Biochemist: The target is the KEOPS complex Pcc1-like subunit from Thermoprotei: MSYKALITLELDSGEEAKTVYEAILPEARNMPSERTRAFIIRDGKEIRLTVEADTSSSLRAALNSYLSWLSSIVKTVKYVREVETYGRKNTS

The starting design is this minibinder: SLLELVKEALKQLLEMGKEEAEYVEVEVDKDEDSITVYVRFEGFPNFSIVFEGPAEEDEEELSEEEIKEEIEEYVEELIEEFNQ

Predicted complex (target, then binder):
């Protein structure tokens, strides 16, 4: 495959990265494609996404999907952490 | 094109945090057969991107410096939009 992208994202903590990684894994497994190959791994605070494709159009489609899901998950994890901090103050 | 792909990915990554950028590094390595683009961003989130692929006809005419400058300018525009 002629087109390759490697994206490395560093989160605030290994806990945050683990949460994001575990959330994205099921989505990655549910997107089979003959024209693309994708891998996602976690190393400490880092999440590494590798995408390979035959054409720039296939790479674009795959990246848009993975990055859209990753973005949504990261935003959700950060929002939940903020709500938990604030909510704990209100429950006592 | 590869350049457009890099820009689209950068926008999505920067939008994750919508935070002020502290540092951006762009490096481009181009030969007759392929272009490799490396971008590193420090802020929130910290990320790096490496794109590699065959040069398209439009991109074959651009120098490494022209590609680098276009990416750097795009990132600066995005950061300005986020910091309003």
């Amino acid at each position: 495959m002629s087109y390759k992208a490697l994206i490395t994202l560093e989160l605030d903590s290994g806990e945050e990265a683990k949460t994001v990684y575990e959330a994205i894994l099921p989505e990655a497994r549910n997107m089979p494609s003959e024209r693309t190959r994708a891998f996602i791994i976690r190393d400490g605070k880092e999440i590494r996404l590798t995408v390979e494709a035959d054409t720039s159009s296939s790479l674009r489609a795959a990246l848009n999907s993975y990055l859209s899901w990753l973005s949504s998950i990261v935003k959700t994890v950060k929002y939940v952490r903020e709500v938990e901090t604030y909510g704990r103050k209100n429950t006592s | 094109s590869l350049l457009e792909l890099v820009k689209e990915a950068l926008k999505q990554l920067l939008e994750m945090g919508k935070e002020e950028a502290e540092y951006v590094e762009v490096e481009v390595d181009k030969d007759e057969d392929s272009i490799t683009v490396y971008v590193r961003f420090e802020g929130f989130p910290n990320f790096s991107i490496v794109f590699e692929g065959p040069a398209e006809e439009d991109e074959e005419e651009l120098s490494e410096e022209e590609i680098k400058e276009e990416i750097e300018e795009y990132v600066e525009e995005l950061i300005e939009e986020f910091n309003q």

Structural biologist: All the structures and effects on binding here come from a prediction model, not from laboratory tests.

Biochemist: With the starting design as parent, what does L5W/N46L do?

Structural biologist: The modelled interaction gets weaker. In the binder's first helix, Leu5 rests against target Ser56, Leu59 and Arg60; tryptophan leaves Ser56 and reaches Ala5 and Leu63, and may be too bulky here. On the binder's third strand, Leu46 keeps the backbone pairing with target Glu10 but cannot make asparagine's side-chain hydrogen bond. Either mutation could be responsible.

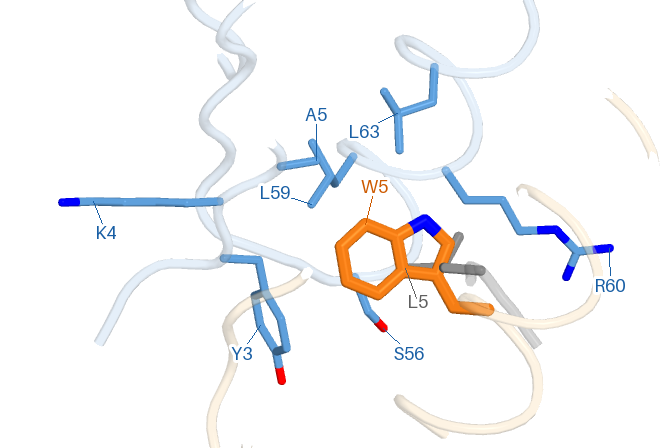
L5W near target Ser56, Leu59, Arg60 and Leu63, with the old side chain gray, the new one orange and target residues blue. Only one of the repeated predictions is pictured each time, with dashes for its possible hydrogen bonds; the text counts only contacts that most of the models share.

Biochemist: And E8D/Q12D/P45T?

Structural biologist: It is predicted to be tolerated, and the parent stays. The shorter Asp8 still forms a salt bridge with target Arg60. Asp12 loses glutamine's hydrogen bond to target Asn64 but remains against Leu67, while Thr45, in a binder loop, touches target Leu9 as proline did. A new salt bridge from binder Arg40 to target Glu10 may offset the loss.

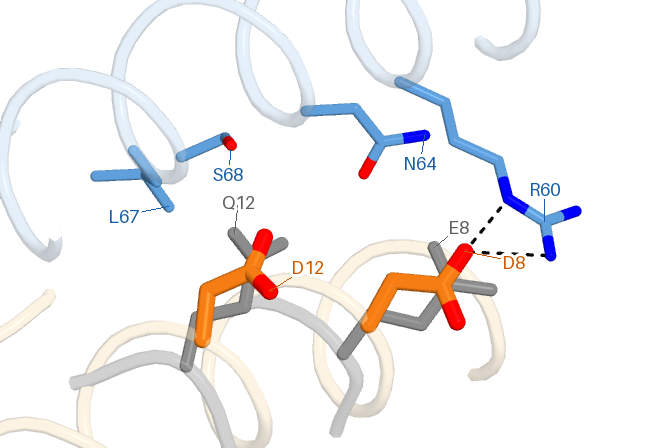
Q12D and E8D with target Arg60, Asn64, Leu67 and Ser68.

Biochemist: What about L13S/N46Y?

Structural biologist: The modelled interaction is about unchanged. Binder Leu13 lies against target Ile7 and Leu67, whereas little serine only grazes Leu67. Tyr46 keeps the backbone bond to target Glu10 without the side-chain one, suggesting that the latter is dispensable. Binder Glu20 gains a salt bridge to target Lys78, possibly compensating.

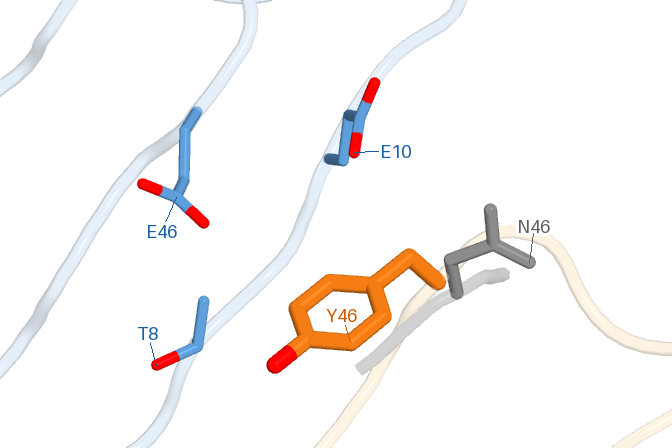
N46Y with target Thr8, Glu10 and Glu46.

Biochemist: How does E15Q/S48Q/P54L fare?

Structural biologist: It is predicted to destabilize the complex. Binder position 15 loses only a faint contact with target Lys75, and Gln48 preserves the backbone bond to target Thr8. Leu54, however, trades proline's seat on target Ser2 and Tyr3 for Met1. That could loosen the end of the strand, though the mutant doesn't isolate it.

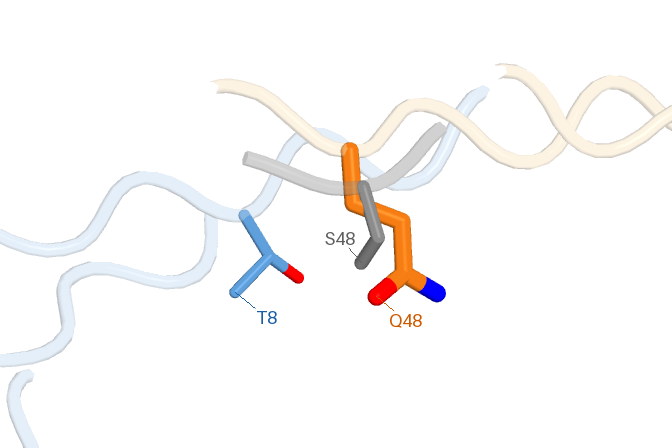
S48Q beside target Thr8.

Biochemist: What happens with L13M/F44Y?

Structural biologist: This pair is predicted to be tolerated, without displacing the parent. Met13, also hydrophobic, covers target Ile7 and Leu67 as leucine did. In the binder's loop, Phe44 touches target Lys78; tyrosine adds Leu11 and Asp12, and hydrogen-bonds to Glu16 and, through backbone, to Lys78. Binder Leu5 and Pro45 lose contacts, so the gains may cancel out.

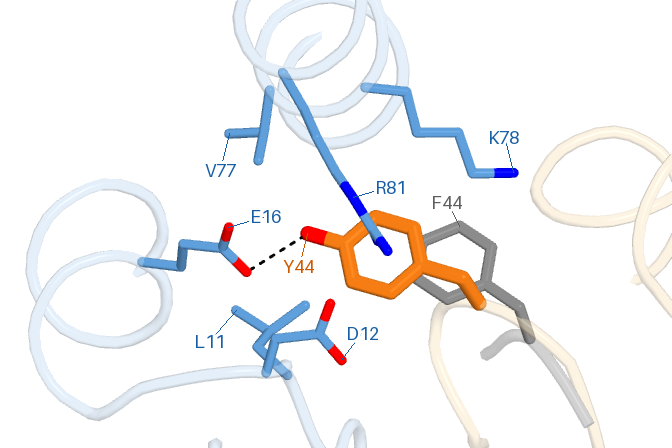
F44Y among target Leu11, Asp12, Glu16 and Lys78.

Biochemist: And Q12L/E15R?

Structural biologist: The modelled interaction holds steady. Leu12 gives up the hydrogen bond to target Asn64 but keeps the contact with Leu67, which suits a nonpolar side chain. Arg15 merely brushes target Lys75, as glutamate did, which probably explains why reversing the charge matters little.

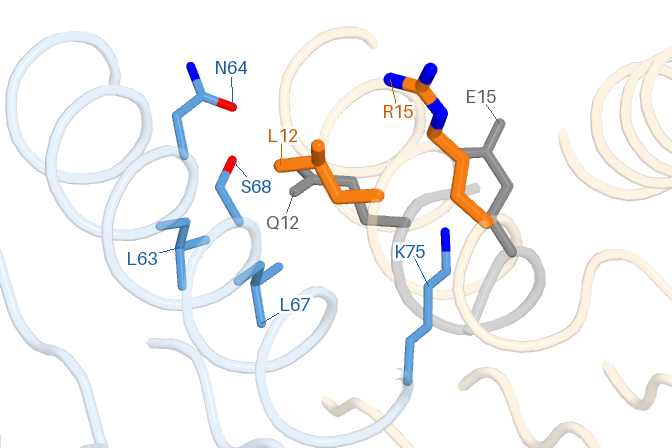
Q12L and E15R with target Asn64, Leu67 and Lys75.

Biochemist: What does E4Q/F47L do?

Structural biologist: It is predicted to be neutral. Neither glutamate nor glutamine at binder position 4 engages the target consistently. Leu47 takes over phenylalanine's contact with target Leu9, so this hydrophobic spot apparently needs no aromatic ring.

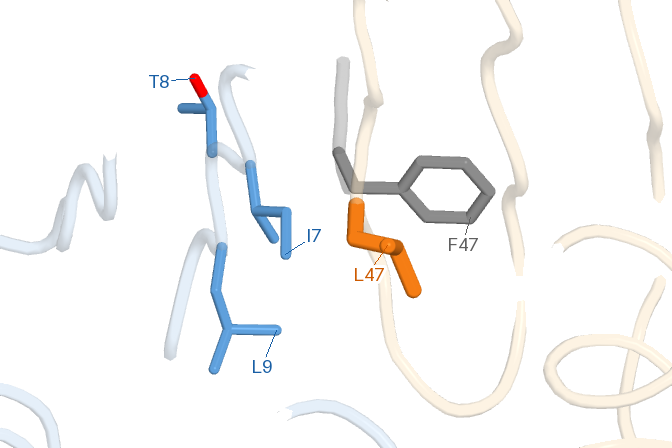
F47L beside target Ile7, Thr8 and Leu9.

Biochemist: How about L5I/N46E/F47I?

Structural biologist: It is predicted to be advantageous, and becomes the parent. Ile5 retains leucine's contacts and adds target Tyr3. Ile47 spans target Ile7 and Leu9, where phenylalanine met only Leu9, and its branched shape suits a strand. Glu46 maintains the backbone pairing but puts like charge beside target Glu10. I suspect the broader hydrophobic fit outweighs that, although no single mutation can take the credit.

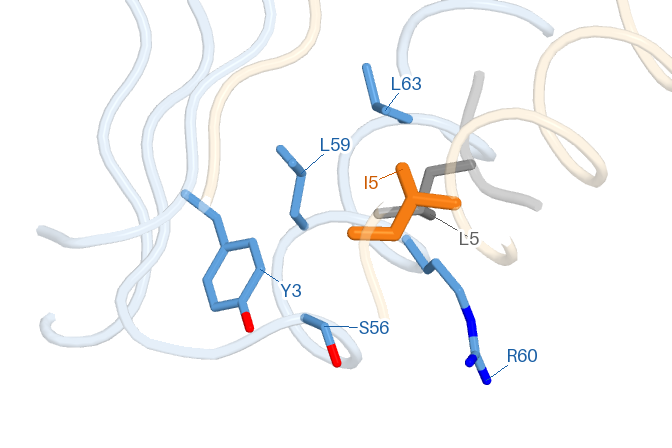
L5I with target Tyr3, Ser56, Leu59 and Arg60.

Biochemist: On that parent, what does I47L/E52P do?

Structural biologist: The modelled interaction gets much weaker. Leu47 touches target Ile7 but lets go of Leu9. Pro52 meets target Ser2 and Tyr3, and Glu52's backbone hydrogen bond to target Lys4 disappears. Proline has no amide hydrogen to donate, and Leu47 was tolerated earlier, so broken strand pairing is the likelier cause.

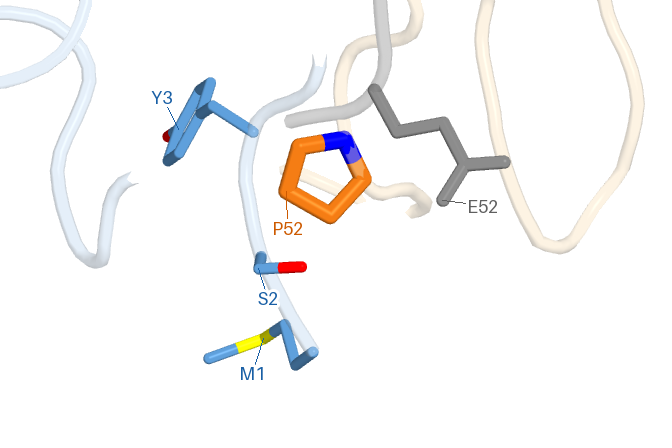
E52P near target Met1, Ser2 and Tyr3, with the old binder superimposed on the new pose.

Biochemist: And E8S/E15P/E52L?

Structural biologist: That is predicted to be damaging. Leu52 keeps the backbone bond to target Lys4 and also leans against that residue. Ser8 still hydrogen-bonds to target Asn64, but cannot form the salt bridge with Arg60. Pro15 has no lasting target contact, yet may distort the binder's helix. The missing charge and the proline are both plausible causes.

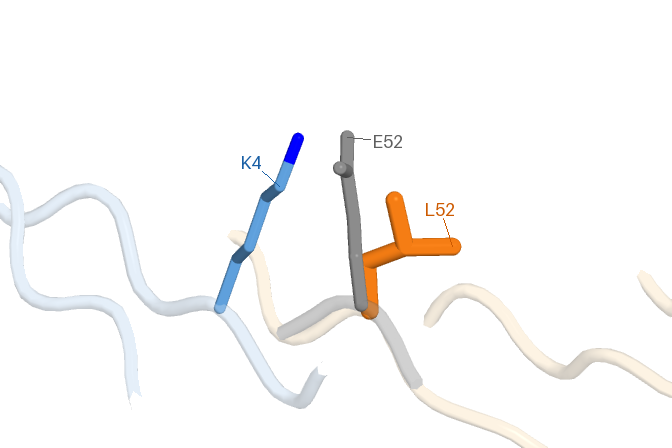
E52L beside target Lys4.

Biochemist: What comes of P45R/F51M?

Structural biologist: The modelled interaction gets weaker. Binder Pro45 nestles among target Leu9, Leu11, Val74 and Lys78. Arginine abandons this largely hydrophobic patch to touch Glu10 and form a salt bridge with Asp12, perhaps a poor exchange. Met51 keeps phenylalanine's contact with target Leu63 and adds Ala5, but may still share the blame.

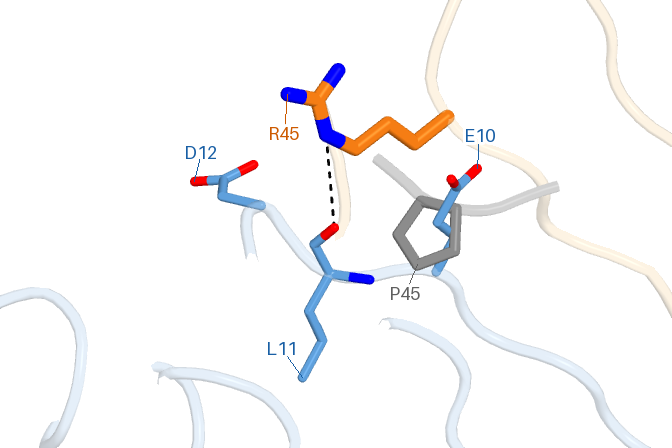
P45R near target Glu10, Leu11 and Asp12, with the old binder superimposed on the new pose.

Biochemist: What about E4L/G53V?

Structural biologist: This mutant is predicted to stabilize the complex, and it becomes the parent. Binder Glu4 hardly reached target Arg60, whereas leucine lies against it; arginine's long stem offers nonpolar surface. Val53 gives the binder's strand a side chain to set against target Tyr3, which glycine only skimmed. Both plausibly help, even though binder Ile5 loses target Ser56 and Leu59.

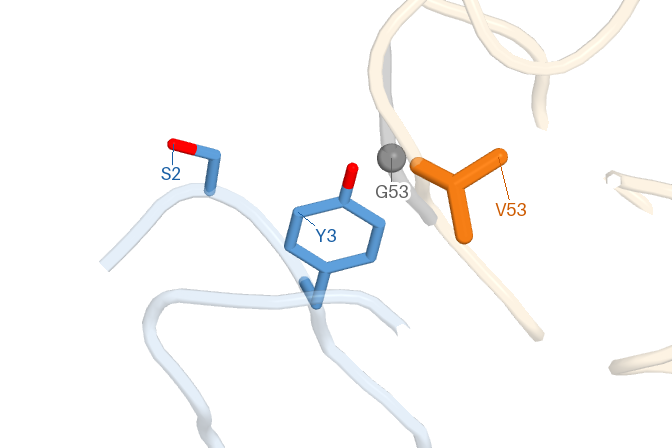
G53V beside target Ser2 and Tyr3.

Biochemist: From there, what does E8D/V50I do?

Structural biologist: It is predicted to be tolerated, and isn't carried forward. Asp8 again preserves the salt bridge to target Arg60. Ile50 keeps valine's backbone bond to target Leu6 and adds side-chain contact, with no evident net benefit.

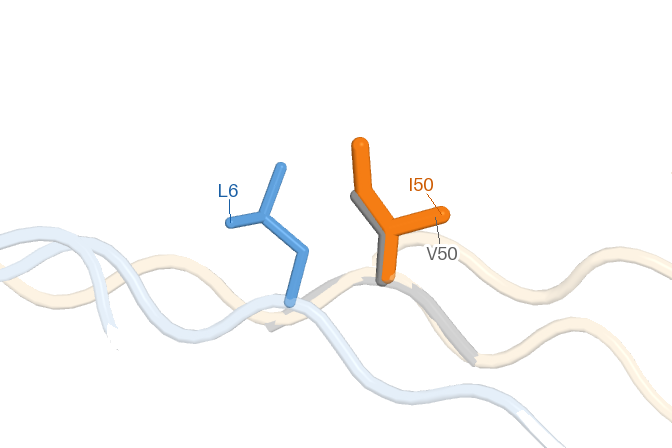
V50I beside target Leu6.

Biochemist: And I5L/F44A/V50I?

Structural biologist: The modelled interaction gets weaker. In this parent, binder Phe44 reaches target Leu11, Asp12, Lys78 and Arg81, with a backbone-mediated hydrogen bond to Lys78. Alanine manages only to touch Lys78. Leu5 stays on target Arg60 but swaps Tyr3 for Leu59 and Leu63. Since Ile50 behaves as it did when tolerated, suspicion falls on the other mutations.

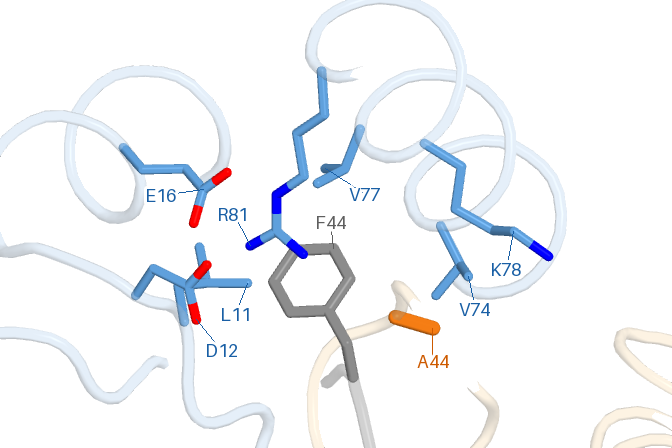
F44A with target Leu11, Asp12, Lys78 and Arg81.

Biochemist: How does S48L/I49Y/E57Y turn out?

Structural biologist: It is predicted to be severely damaging. Leu48 still pairs with target Thr8, and Tyr49 still touches target Ile7. Tyr57, in a binder loop, loses glutamate's hydrogen bond to target Tyr3 while adding contact with Ser56. Binder Gln12 also loses its hydrogen bonds to target Asn64. The bulkier Tyr49 might displace the binder's helix, but the contacts don't fully explain so large a drop.

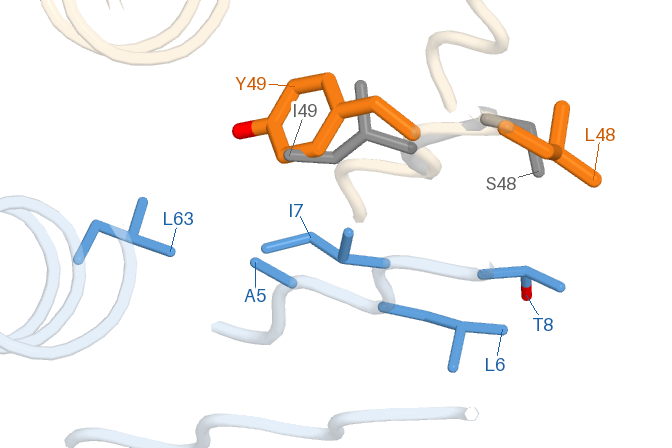
S48L and I49Y with target Leu6, Ile7, Thr8 and Leu63.

Biochemist: What about E8D/Q12Y/F44E?

Structural biologist: The modelled interaction stays much the same, so the parent remains. Asp8 holds target Arg60. Tyr12 replaces the hydrogen bonds to target Asn64 with a broad contact across Asn64, Leu67 and Ser68. Glu44 loses the ring's packing and sits near the like-charged target Asp12, but keeps the hydrogen bond to Lys78 and gains a salt bridge to Arg81, compensation that alanine couldn't offer.

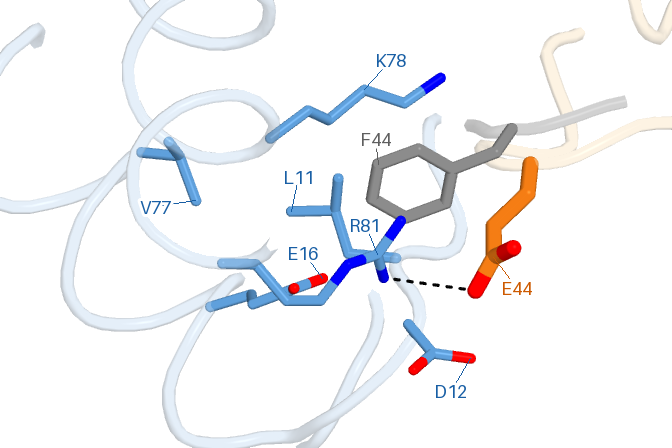
F44E with target Asp12, Lys78 and Arg81.

Biochemist: And I5V/E8Y/F51Y?

Structural biologist: It is predicted to destabilize the complex greatly. The smaller Val5 loses target Tyr3 and scarcely reaches Arg60. Tyr8 forfeits the Arg60 salt bridge and lies against target Asn64, from which binder Gln12 detaches. Tyr51 meets target Ala5 and Leu59 more closely than phenylalanine did, but brings a hydroxyl into nonpolar surroundings. Any of these could contribute.

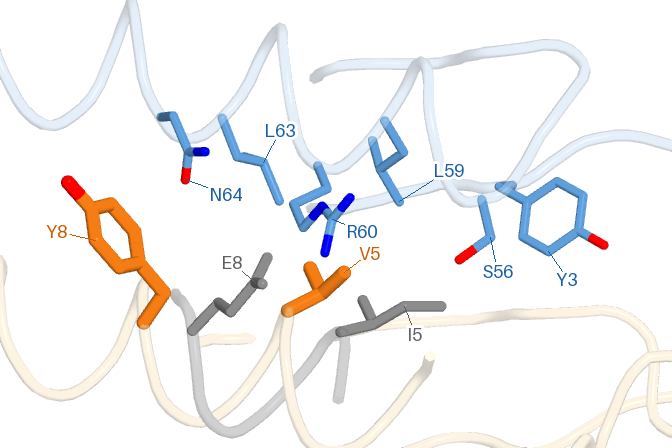
I5V and E8Y with target Tyr3, Ser56, Arg60 and Asn64.

Biochemist: Which design comes out best overall?

Structural biologist: The one carrying E4L/L5I/N46E/F47I/G53V. It has a confidently modelled interface and is predicted to bind better than the start: SLLLIVKEALKQLLEMGKEEAEYVEVEVDKDEDSITVYVRFEGFPEISIVFEVPAEEDEEELSEEEIKEEIEEYVEELIEEFNQ

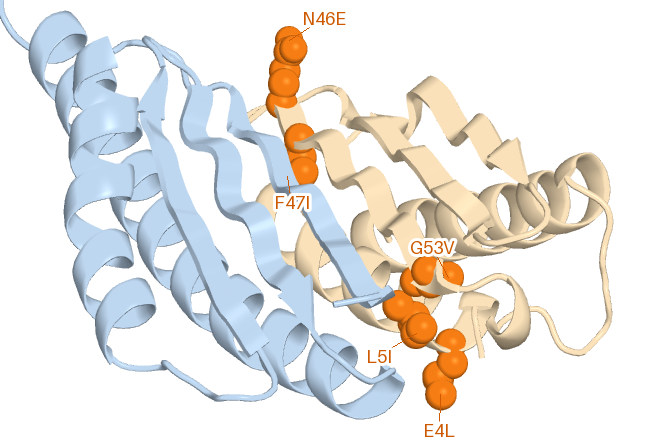
The whole final complex, with the target pale blue, the binder pale orange and side chains that differ from the start as orange spheres.

Biochemist: So what does this target want from a binder?

Structural biologist: The predictions favor a strand and a helix working together. Binder positions 46, 48, 50 and 52 pair through their backbones with target Glu10, Thr8, Leu6 and Lys4. Alongside them, the preferred side chains are compact and hydrophobic: Ile47 and Ile49 against target Leu9 and Ile7, and Val53 and Pro54 against target Tyr3, to which binder Glu57 hydrogen-bonds.

On the helix, they favor Leu4, Ile5 and an acid at position 8, all gathered around target Arg60. Binder position 12 accepts varied side chains that stay against target Leu67, and binder Met16 covers target Leu70, Ser71 and Val74. In the loop, position 44 suits an aromatic ring or a glutamate that reaches target Arg81, with Pro45 beside it on the hydrophobic patch.

They argue against proline in the paired strand or mid-helix, losing the acid at 8, tryptophan or valine at 5, alanine at 44, arginine at 45, and tyrosine at 49 or 51. Each of those appeared alongside other mutations, so these warnings are inferences.